# A nanobody against an Archaeoglobus ArsR-type helix-turn-helix protein

The target was an HTH arsR-type domain-containing protein from Archaeoglobus, possibly a single domain of it: MEQGDETDLTKLEEFLKVVSKSGVNLVIFSLEKRPKKFSQIMEETRLNPGIVDRSLKALIELGLVNKSEGRYELTEKGIKALKVIKDILDIVKQNS

The starting binder was this nanobody: EVQLVESGGGLVQAGGSLRLSCVASGIDIGFDMAAWYRQPPGNERDWVATILPDSIYYADSVKGRFTVSRDNAKNTLYLQMNSLEPEDTATYYCWDDSEDIWGQGTLVTVSS

The two are predicted to dock like this:
């Protein structure tokens, strides 16, 4: 196993740790259709502002969200990540 | 021009109190949502408190010690800080969601 494979597994684990949190998931889904202000994210997700703040910081750190002109939006990487999350949800739903 | 200006920071002993002000121009402070944040030296900006028309939220670390209020006639947001601790040392910023506008900050130093 090459050194790059261990580094990639570590990145995957860090990514999954962040995106598996329900607050983070709610925030990333809220940005699917359009960029939004903080207050709009809070209203749509019904999350506490502290949770929204921490979730946005984590998503920005992972490169999934960017802030531009007072609005948060999915990056190209974020769009791909949301698609993956949706595919996982489809798999889970098929159990019933 | 849209502007937020914080004031009221300074040096205070642990257990003391300070009242911060944030005067807005060009917008109505907290029409949709306004907040206080703080940035401790060498750290990220942390959320402190948020005010909406019908509700107020506080970070757990300041709940019971800090109070947010608003004076619409003066277009001013306040942060009353009581029972200050050295961990409260930070530059405090006000923020408003309508224009995603930040003030320049006011430094609060709490000495032990």
């Amino acid at each position: 196993m090459e050194q790059g494979d261990e580094t990639d597994l570590t990145k995957l684990e860090e990514f999954l740790k962040v995106v598996s949190k329900s607050g983070v998931n709610l925030v990333i889904f809220s940005l699917e259709k359009r960029p939004k202000k903080f207050s709009q994210i809070m209203e749509e997700t019904r999350l506490n502002p502290g949770i929204v703040d921490r979730s946005l910081k984590a998503l920005i750190e992972l490169g999934l969200v960017n802030k531009s002109e007072g609005r948060y939006e999915l990056t190209e990487k974020g769009i791909k990540a949301l698609k993956v999350i949706k595919d996982i949800l489809d798999i889970v739903k098929q159990n019933s | 021009e849209v502007q937020l200006v914080e004031s009221g920071g300074g040096l205070v002993q642990a257990g003391g109190s300070l009242r911060l002000s944030c005067v807005a121009s060009g917008i109505d402070i907290g029409f949709d949502m306004a907040a206080w944040y703080r940035q401790p030296p060498g750290n990220e900006r942390d959320w402190v408190a948020t005010i909406l028309p019908d509700s107020i939220y506080y970070a757990d670390s300041v709940k019971g010690r800090f109070t947010v209020s608003r004076d619409n006639a003066k277009n001013t947001l306040y942060l009353q800080m009581n029972s200050l601790e050295p961990e409260d040392t930070a530059t405090y910023y006000c923020w408003d969601d309508s224009e995603d506008i930040w003030g320049q900050g006011t430094l609060v130093t709490v000495s032990s």

Residues are numbered sequentially along each chain, not by an antibody scheme. Every complex here was modelled, so structures and outcomes alike are predictions rather than measurements.

The site centred on the target's helical residues F38, S39, M42, P49, G50, D53 and K57, together with K67 on a strand and K37 and G70 in loops. The nanobody met it with all three CDRs and with framework residues R45 and W47. Each trial mutated the best design so far, the incumbent.

## CDR3 against F38 and K67

Trial 1, W95I, was predicted to be a large regression from the starting design. The binder's W95 had packed against the target's F38, and with isoleucine there the complex could not be modelled confidently. A short, branched side chain probably could not replace the broad indole face against that ring.

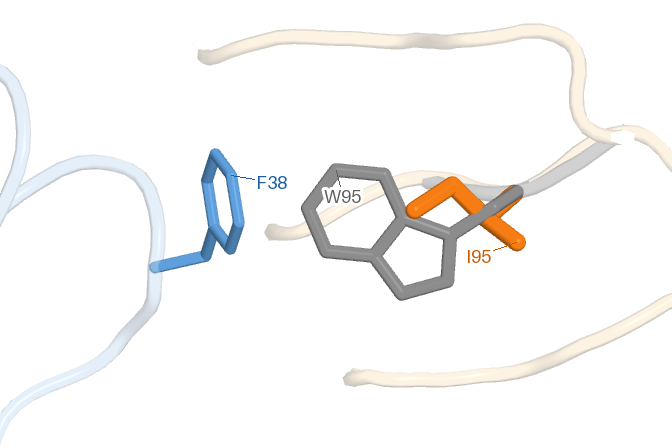
W95I laid onto the earlier pose near F38, with the old side chain gray, the new one orange and target residues blue. In every panel, a dashed line is a polar contact in that particular model; the text goes by what most predictions agree on, which may be fewer bonds.

Judged against the incumbent, D100G in trial 2 sharply diminished predicted binding. The binder's D100 had formed a salt bridge with the target's K67 and rested against G70. Glycine offered neither the charge nor a side chain to pack, which may be why no reliable pose emerged.

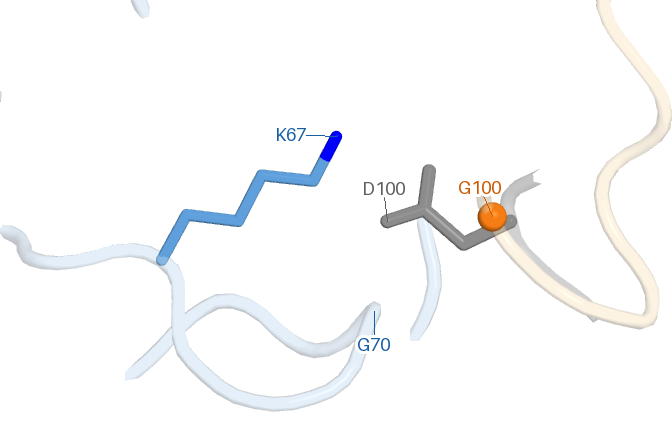
D100G laid onto the earlier pose beside target K67 and G70.

## CDR2 against M42 and P49

For L52D, Y57D and S98T together, trial 3, binding was expected to fall steeply. In CDR2, L52 and Y57 had both covered the target's M42, with Y57 also reaching P49, while S98 in CDR3 only grazed K37. The variant's placement was uncertain. Carboxylates on a nonpolar patch are a plausible cause, though the mutations were not separated.

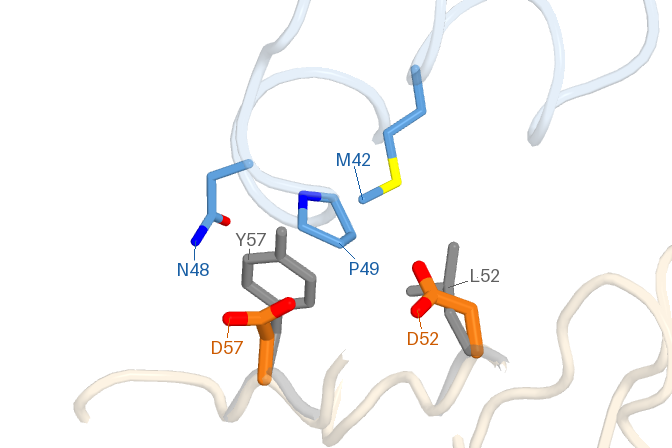
Y57D and L52D laid onto the earlier pose near target M42, N48 and P49.

Trial 4, T50Y, left predicted binding about level with the incumbent and was not kept. The threonine in CDR2 had touched the target's P49, and tyrosine reached F38 as well, but the binder's W47 lost its contact with P49. The binder's D46 also gained a salt bridge to the target's K57 while approaching the like-charged D53. Gains and losses seem to have cancelled.

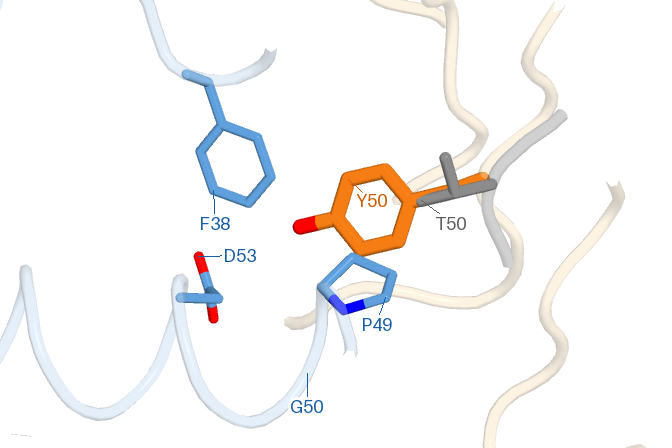
T50Y among target F38, P49, G50 and D53.

Y57W, in trial 5, improved modelled binding and became the incumbent. Tryptophan kept the tyrosine's packing on the target's M42 and P49 and extended it to N48. The larger ring system presumably covered more of this mostly nonpolar surface.

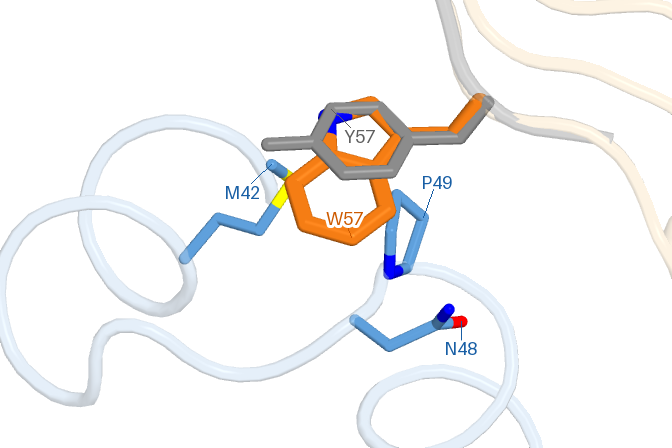
Y57W against target M42, N48 and P49.

With T50R, trial 6, binding was expected to drop a long way. Where threonine had sat against the target's P49, arginine left no dependable model of the complex. Size alone is a poor explanation, since tyrosine had fitted; a charge near P49 and F38 may have been costly to bury.

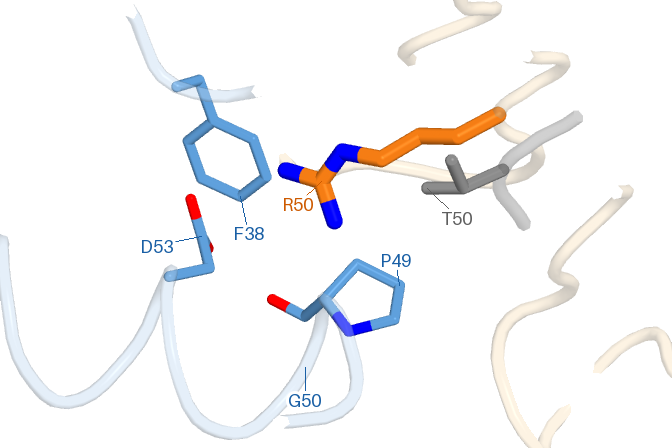
T50R near target F38, P49, G50 and D53.

## The CDR3 aspartates and position 50

Trial 7, D100H, was computed to be a severe step back from the incumbent. Histidine, being mostly neutral, could not be expected to replace the aspartate's salt bridge with the target's K67, and the binder found no convincing placement. As with glycine, the missing negative charge was the likely problem.

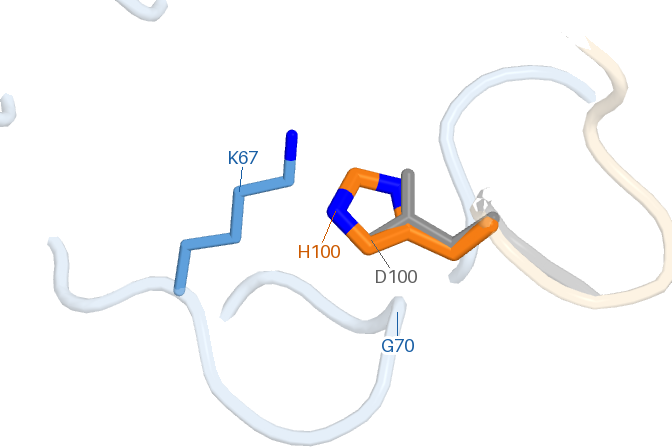
D100H beside target K67 and G70.

Compared with the incumbent, D97S in trial 8 greatly weakened predicted binding. The binder's D97 had packed against the target's K37 and S39 and hydrogen-bonded to S39 and the backbone of F38. Serine made no consistent contact, and a new hydrogen bond from the binder's D32 to S39 did not compensate. A carboxylate is well suited to accepting hydrogen bonds from backbone amides at the start of a helix, and serine was probably too short to stand in.

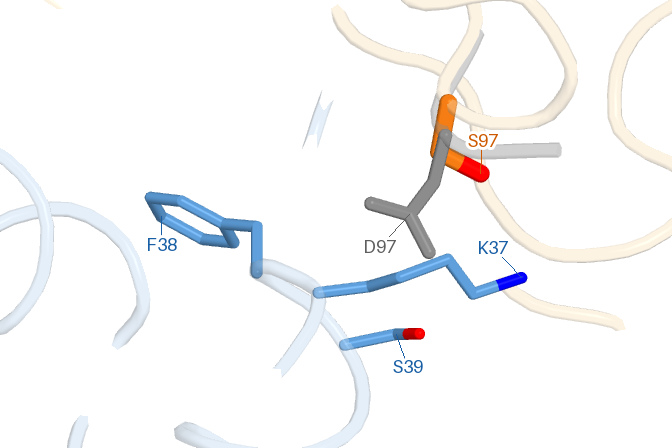
D97S near target K37, F38 and S39.

For T50I, trial 9, the prediction was a large fall in binding. Isoleucine still packed on the target's P49, as threonine had, but other contacts went: the binder's R45 lost its backbone hydrogen bond to K57, W95 left F38, and D97 lost its bond to the F38 backbone. The binder may have shifted as a whole, although the local contacts do not explain why isoleucine did this when tyrosine had not.

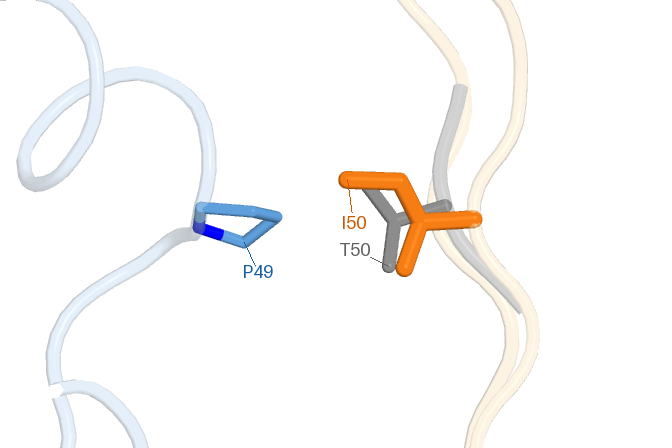
T50I against target P49.

## CDR1 and CDR3 around F38

Trial 10, M33N, was a major predicted regression. The methionine in CDR1 had lain across the target's F38, S39 and M42, and the asparagine variant could not be positioned with confidence. A short polar amide was probably a poor partner for the phenyl ring and thioether.

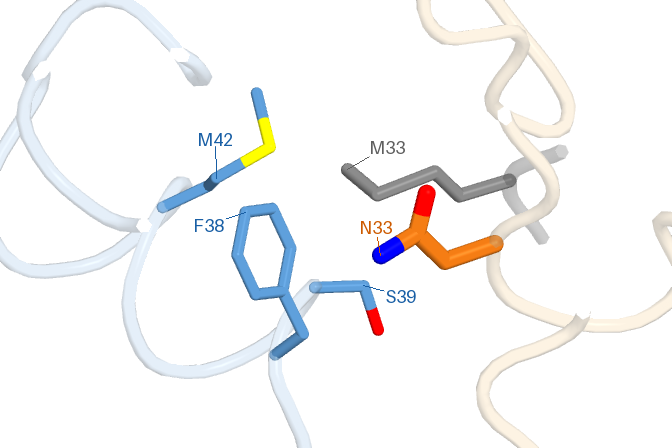
M33N near target F38, S39 and M42.

Judged against the incumbent, M33L in trial 11 strengthened predicted binding, and it was carried forward with W57. Leucine kept the packing on the target's F38 and S39 but gave up M42. Meanwhile the binder's framework Y37 gained a hydrogen bond to the target's D53, and D97 moved its packing from K37 to F38. Leucine preserved the hydrophobic character, and its more compact shape may have let these neighbours settle better.

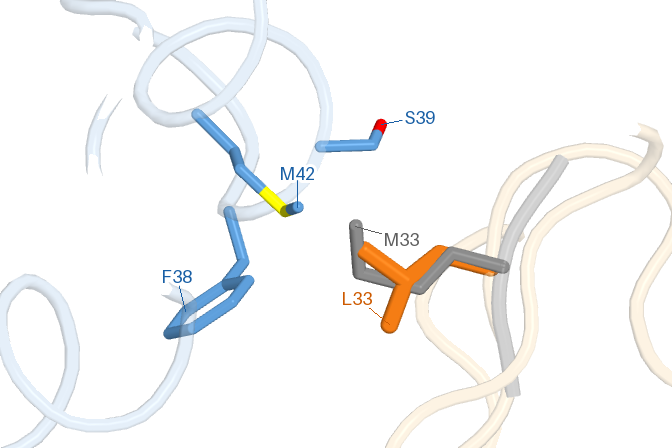
M33L beside target F38, S39 and M42.

For D100F, trial 12, binding was expected to fall. Phenylalanine packed along the target's K67, G70 and R71 but could not form the salt bridge. The binder's S98 also lost the backbone hydrogen bond it had been making to K37, while D97 regained packing there. The wider contact may have softened the loss relative to glycine and histidine, but apparently did not replace the charge.

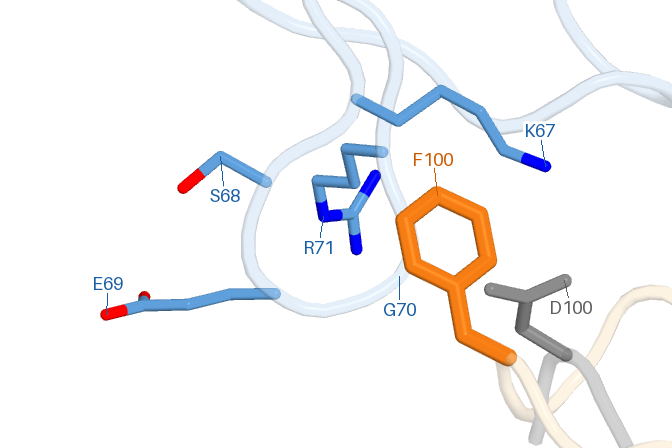
D100F along the target stretch from K67 to R71.

Trial 13, W95M, also came out below the incumbent in predicted binding. Unlike tryptophan, methionine made no lasting contact with the target's F38. The hydrogen bonds from the binder's Y37 to D53 and from S98 to K37 disappeared too, although D32 gained a salt bridge to K37 and D97 packed against it. Taken with isoleucine, this suggested that hydrophobicity without the large ring was not enough.

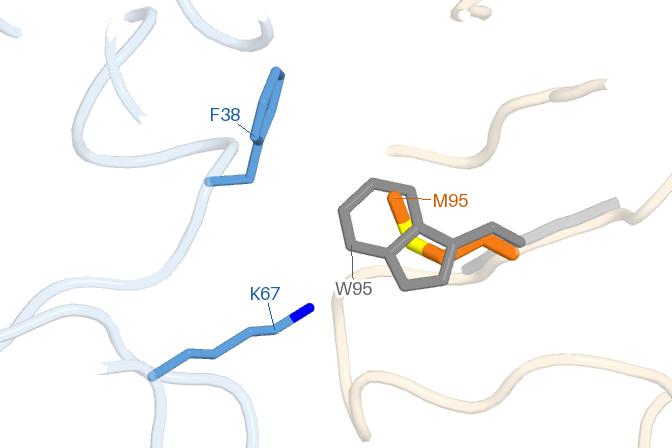
W95M with target F38 and K67.

D32Q, in trial 14, made no appreciable difference to modelled binding and was not retained. The aspartate in CDR1 had only brushed the target's S39, and glutamine lightly touched K37 and S39. A position so peripheral seemingly had little to gain or lose.

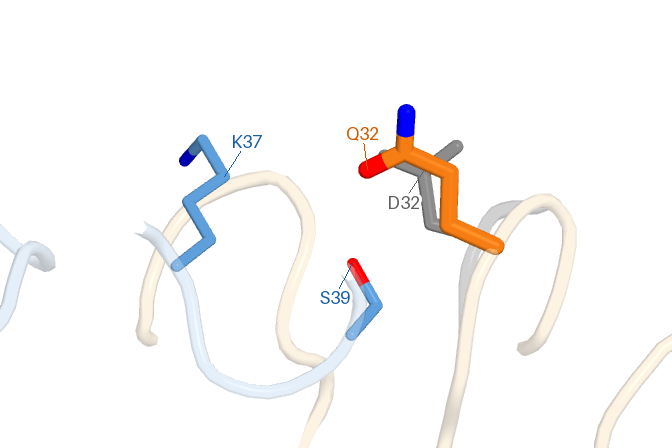
D32Q near target K37 and S39.

## Across the CDR loops

For L52F, D97K and S98A, trial 15, binding was expected to decline drastically, and no trustworthy pose was found. The binder's L52 had packed on M42, D97 had hydrogen-bonded to the target's F38 and S39, and S98 had made its backbone bond to K37. Lysine could not accept the aspartate's hydrogen bonds and brought positive charge near K37. That makes it the natural suspect, given D97S, but it was not tested alone.

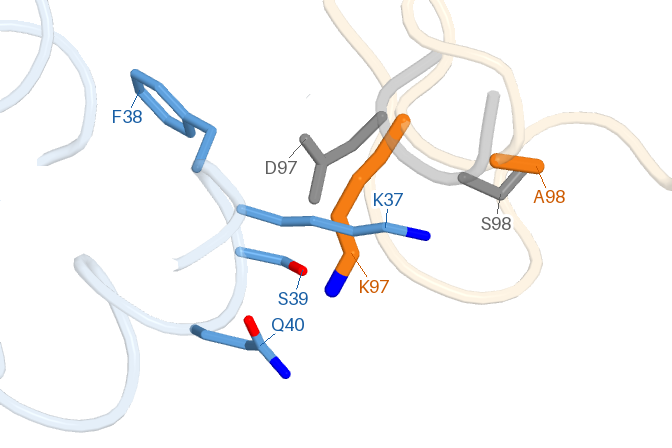
D97K and S98A laid onto the earlier pose near target K37, F38, S39 and Q40.

Trial 16 combined L33M, W57N and D100N, and was predicted to bind far less well than the incumbent. It reverted the leucine lying on the target's F38 and S39, removed the indole from M42, N48 and P49, and neutralised the partner of K67. The resulting complex was too uncertain to read contacts from. Methionine had served at position 33 before, so the asparagines probably did most of the damage.

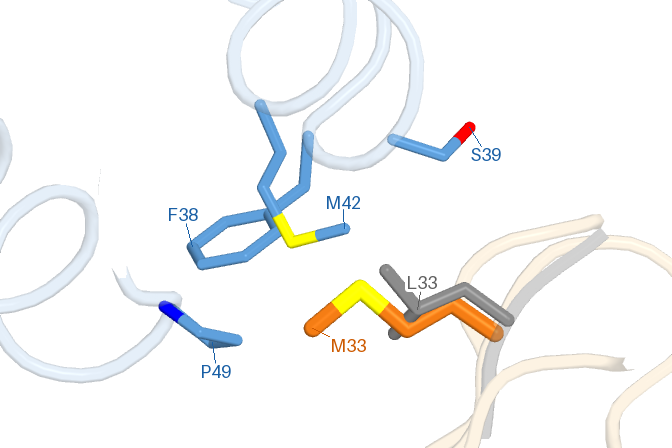
L33M near target F38, S39, M42 and P49.

Against the incumbent, D97S, S98D and D100R in trial 17 reduced computed binding heavily, again without a well-defined pose. The binder lost the carboxylate that engaged F38 and S39, and an arginine replaced the aspartate facing the target's K67, presumably turning attraction into repulsion. An aspartate at 98, where serine had bonded to K37, did not rescue the combination.

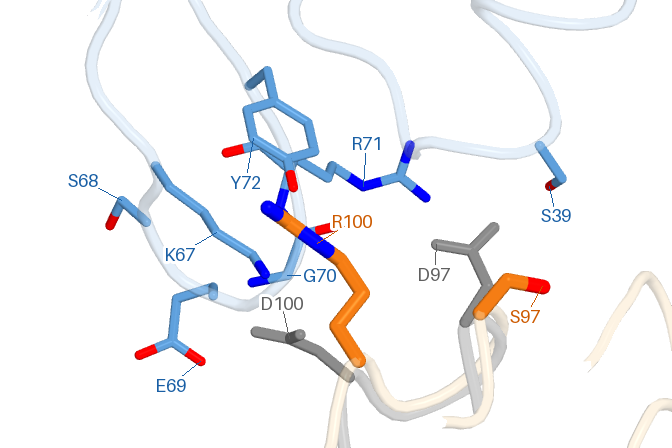
D100R and D97S laid onto the earlier pose near target S39 and the stretch from K67 to Y72.

For G30S, L52Y and P53G, trial 18, binding was expected to rise, and the variant became the incumbent. Where leucine had packed on the target's M42, Y52 lay against S39 and E43 and hydrogen-bonded to E43, while the binder's L33 picked up M42. Positions 30 in CDR1 and 53 in CDR2 made no persistent contact before or after. Tyrosine offers the most direct explanation, but glycine may have helped the loop adjust, and no variant isolated any of the three.

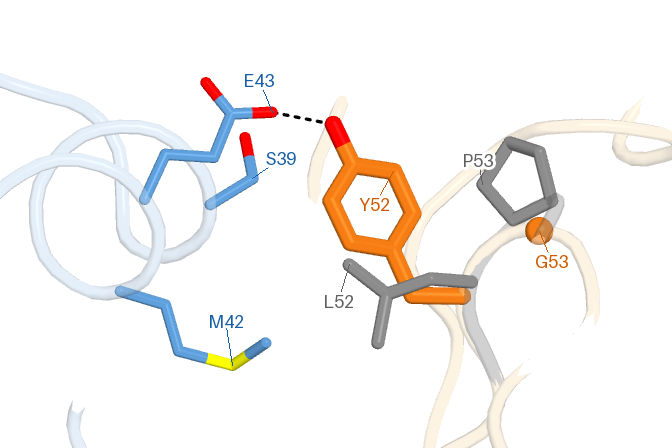
L52Y and P53G near target S39, M42 and E43.

## The assembled interface

The best design carried G30S, M33L, L52Y, P53G and Y57W. It was predicted to bind far better than the start, with a confidently modelled interface: EVQLVESGGGLVQAGGSLRLSCVASGIDISFDLAAWYRQPPGNERDWVATIYGDSIWYADSVKGRFTVSRDNAKNTLYLQMNSLEPEDTATYYCWDDSEDIWGQGTLVTVSS

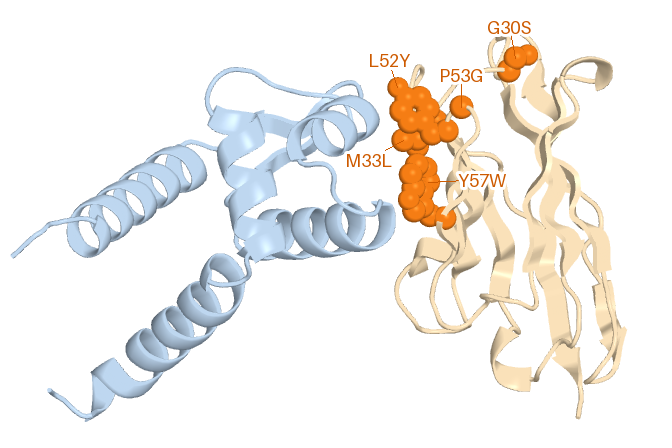
The final complex, with the target pale blue, the binder pale orange and side chains that differ from the start as orange spheres.

The predictions favor a hydrophobic cover over the target's F38, M42 and P49: leucine at binder position 33 and tryptophan at both 57 and 95. Around it they favor matched polar partners, above all D97 hydrogen-bonded to the F38 and S39 backbone and the S39 side chain, and D100 paired with K67. Tyrosine at 52 appears to suit E43, though it was only tested in combination. The binder's Y37, R45, W47 and S98 add support at the target's D53, K57, P49 and K37 respectively.

Position 32 tolerated glutamine, and position 50 accepted threonine or tyrosine but not arginine or isoleucine. The predictions weigh against replacing either CDR3 aspartate, trading W95 for a smaller aliphatic residue, or putting short polar or charged side chains on the hydrophobic patch.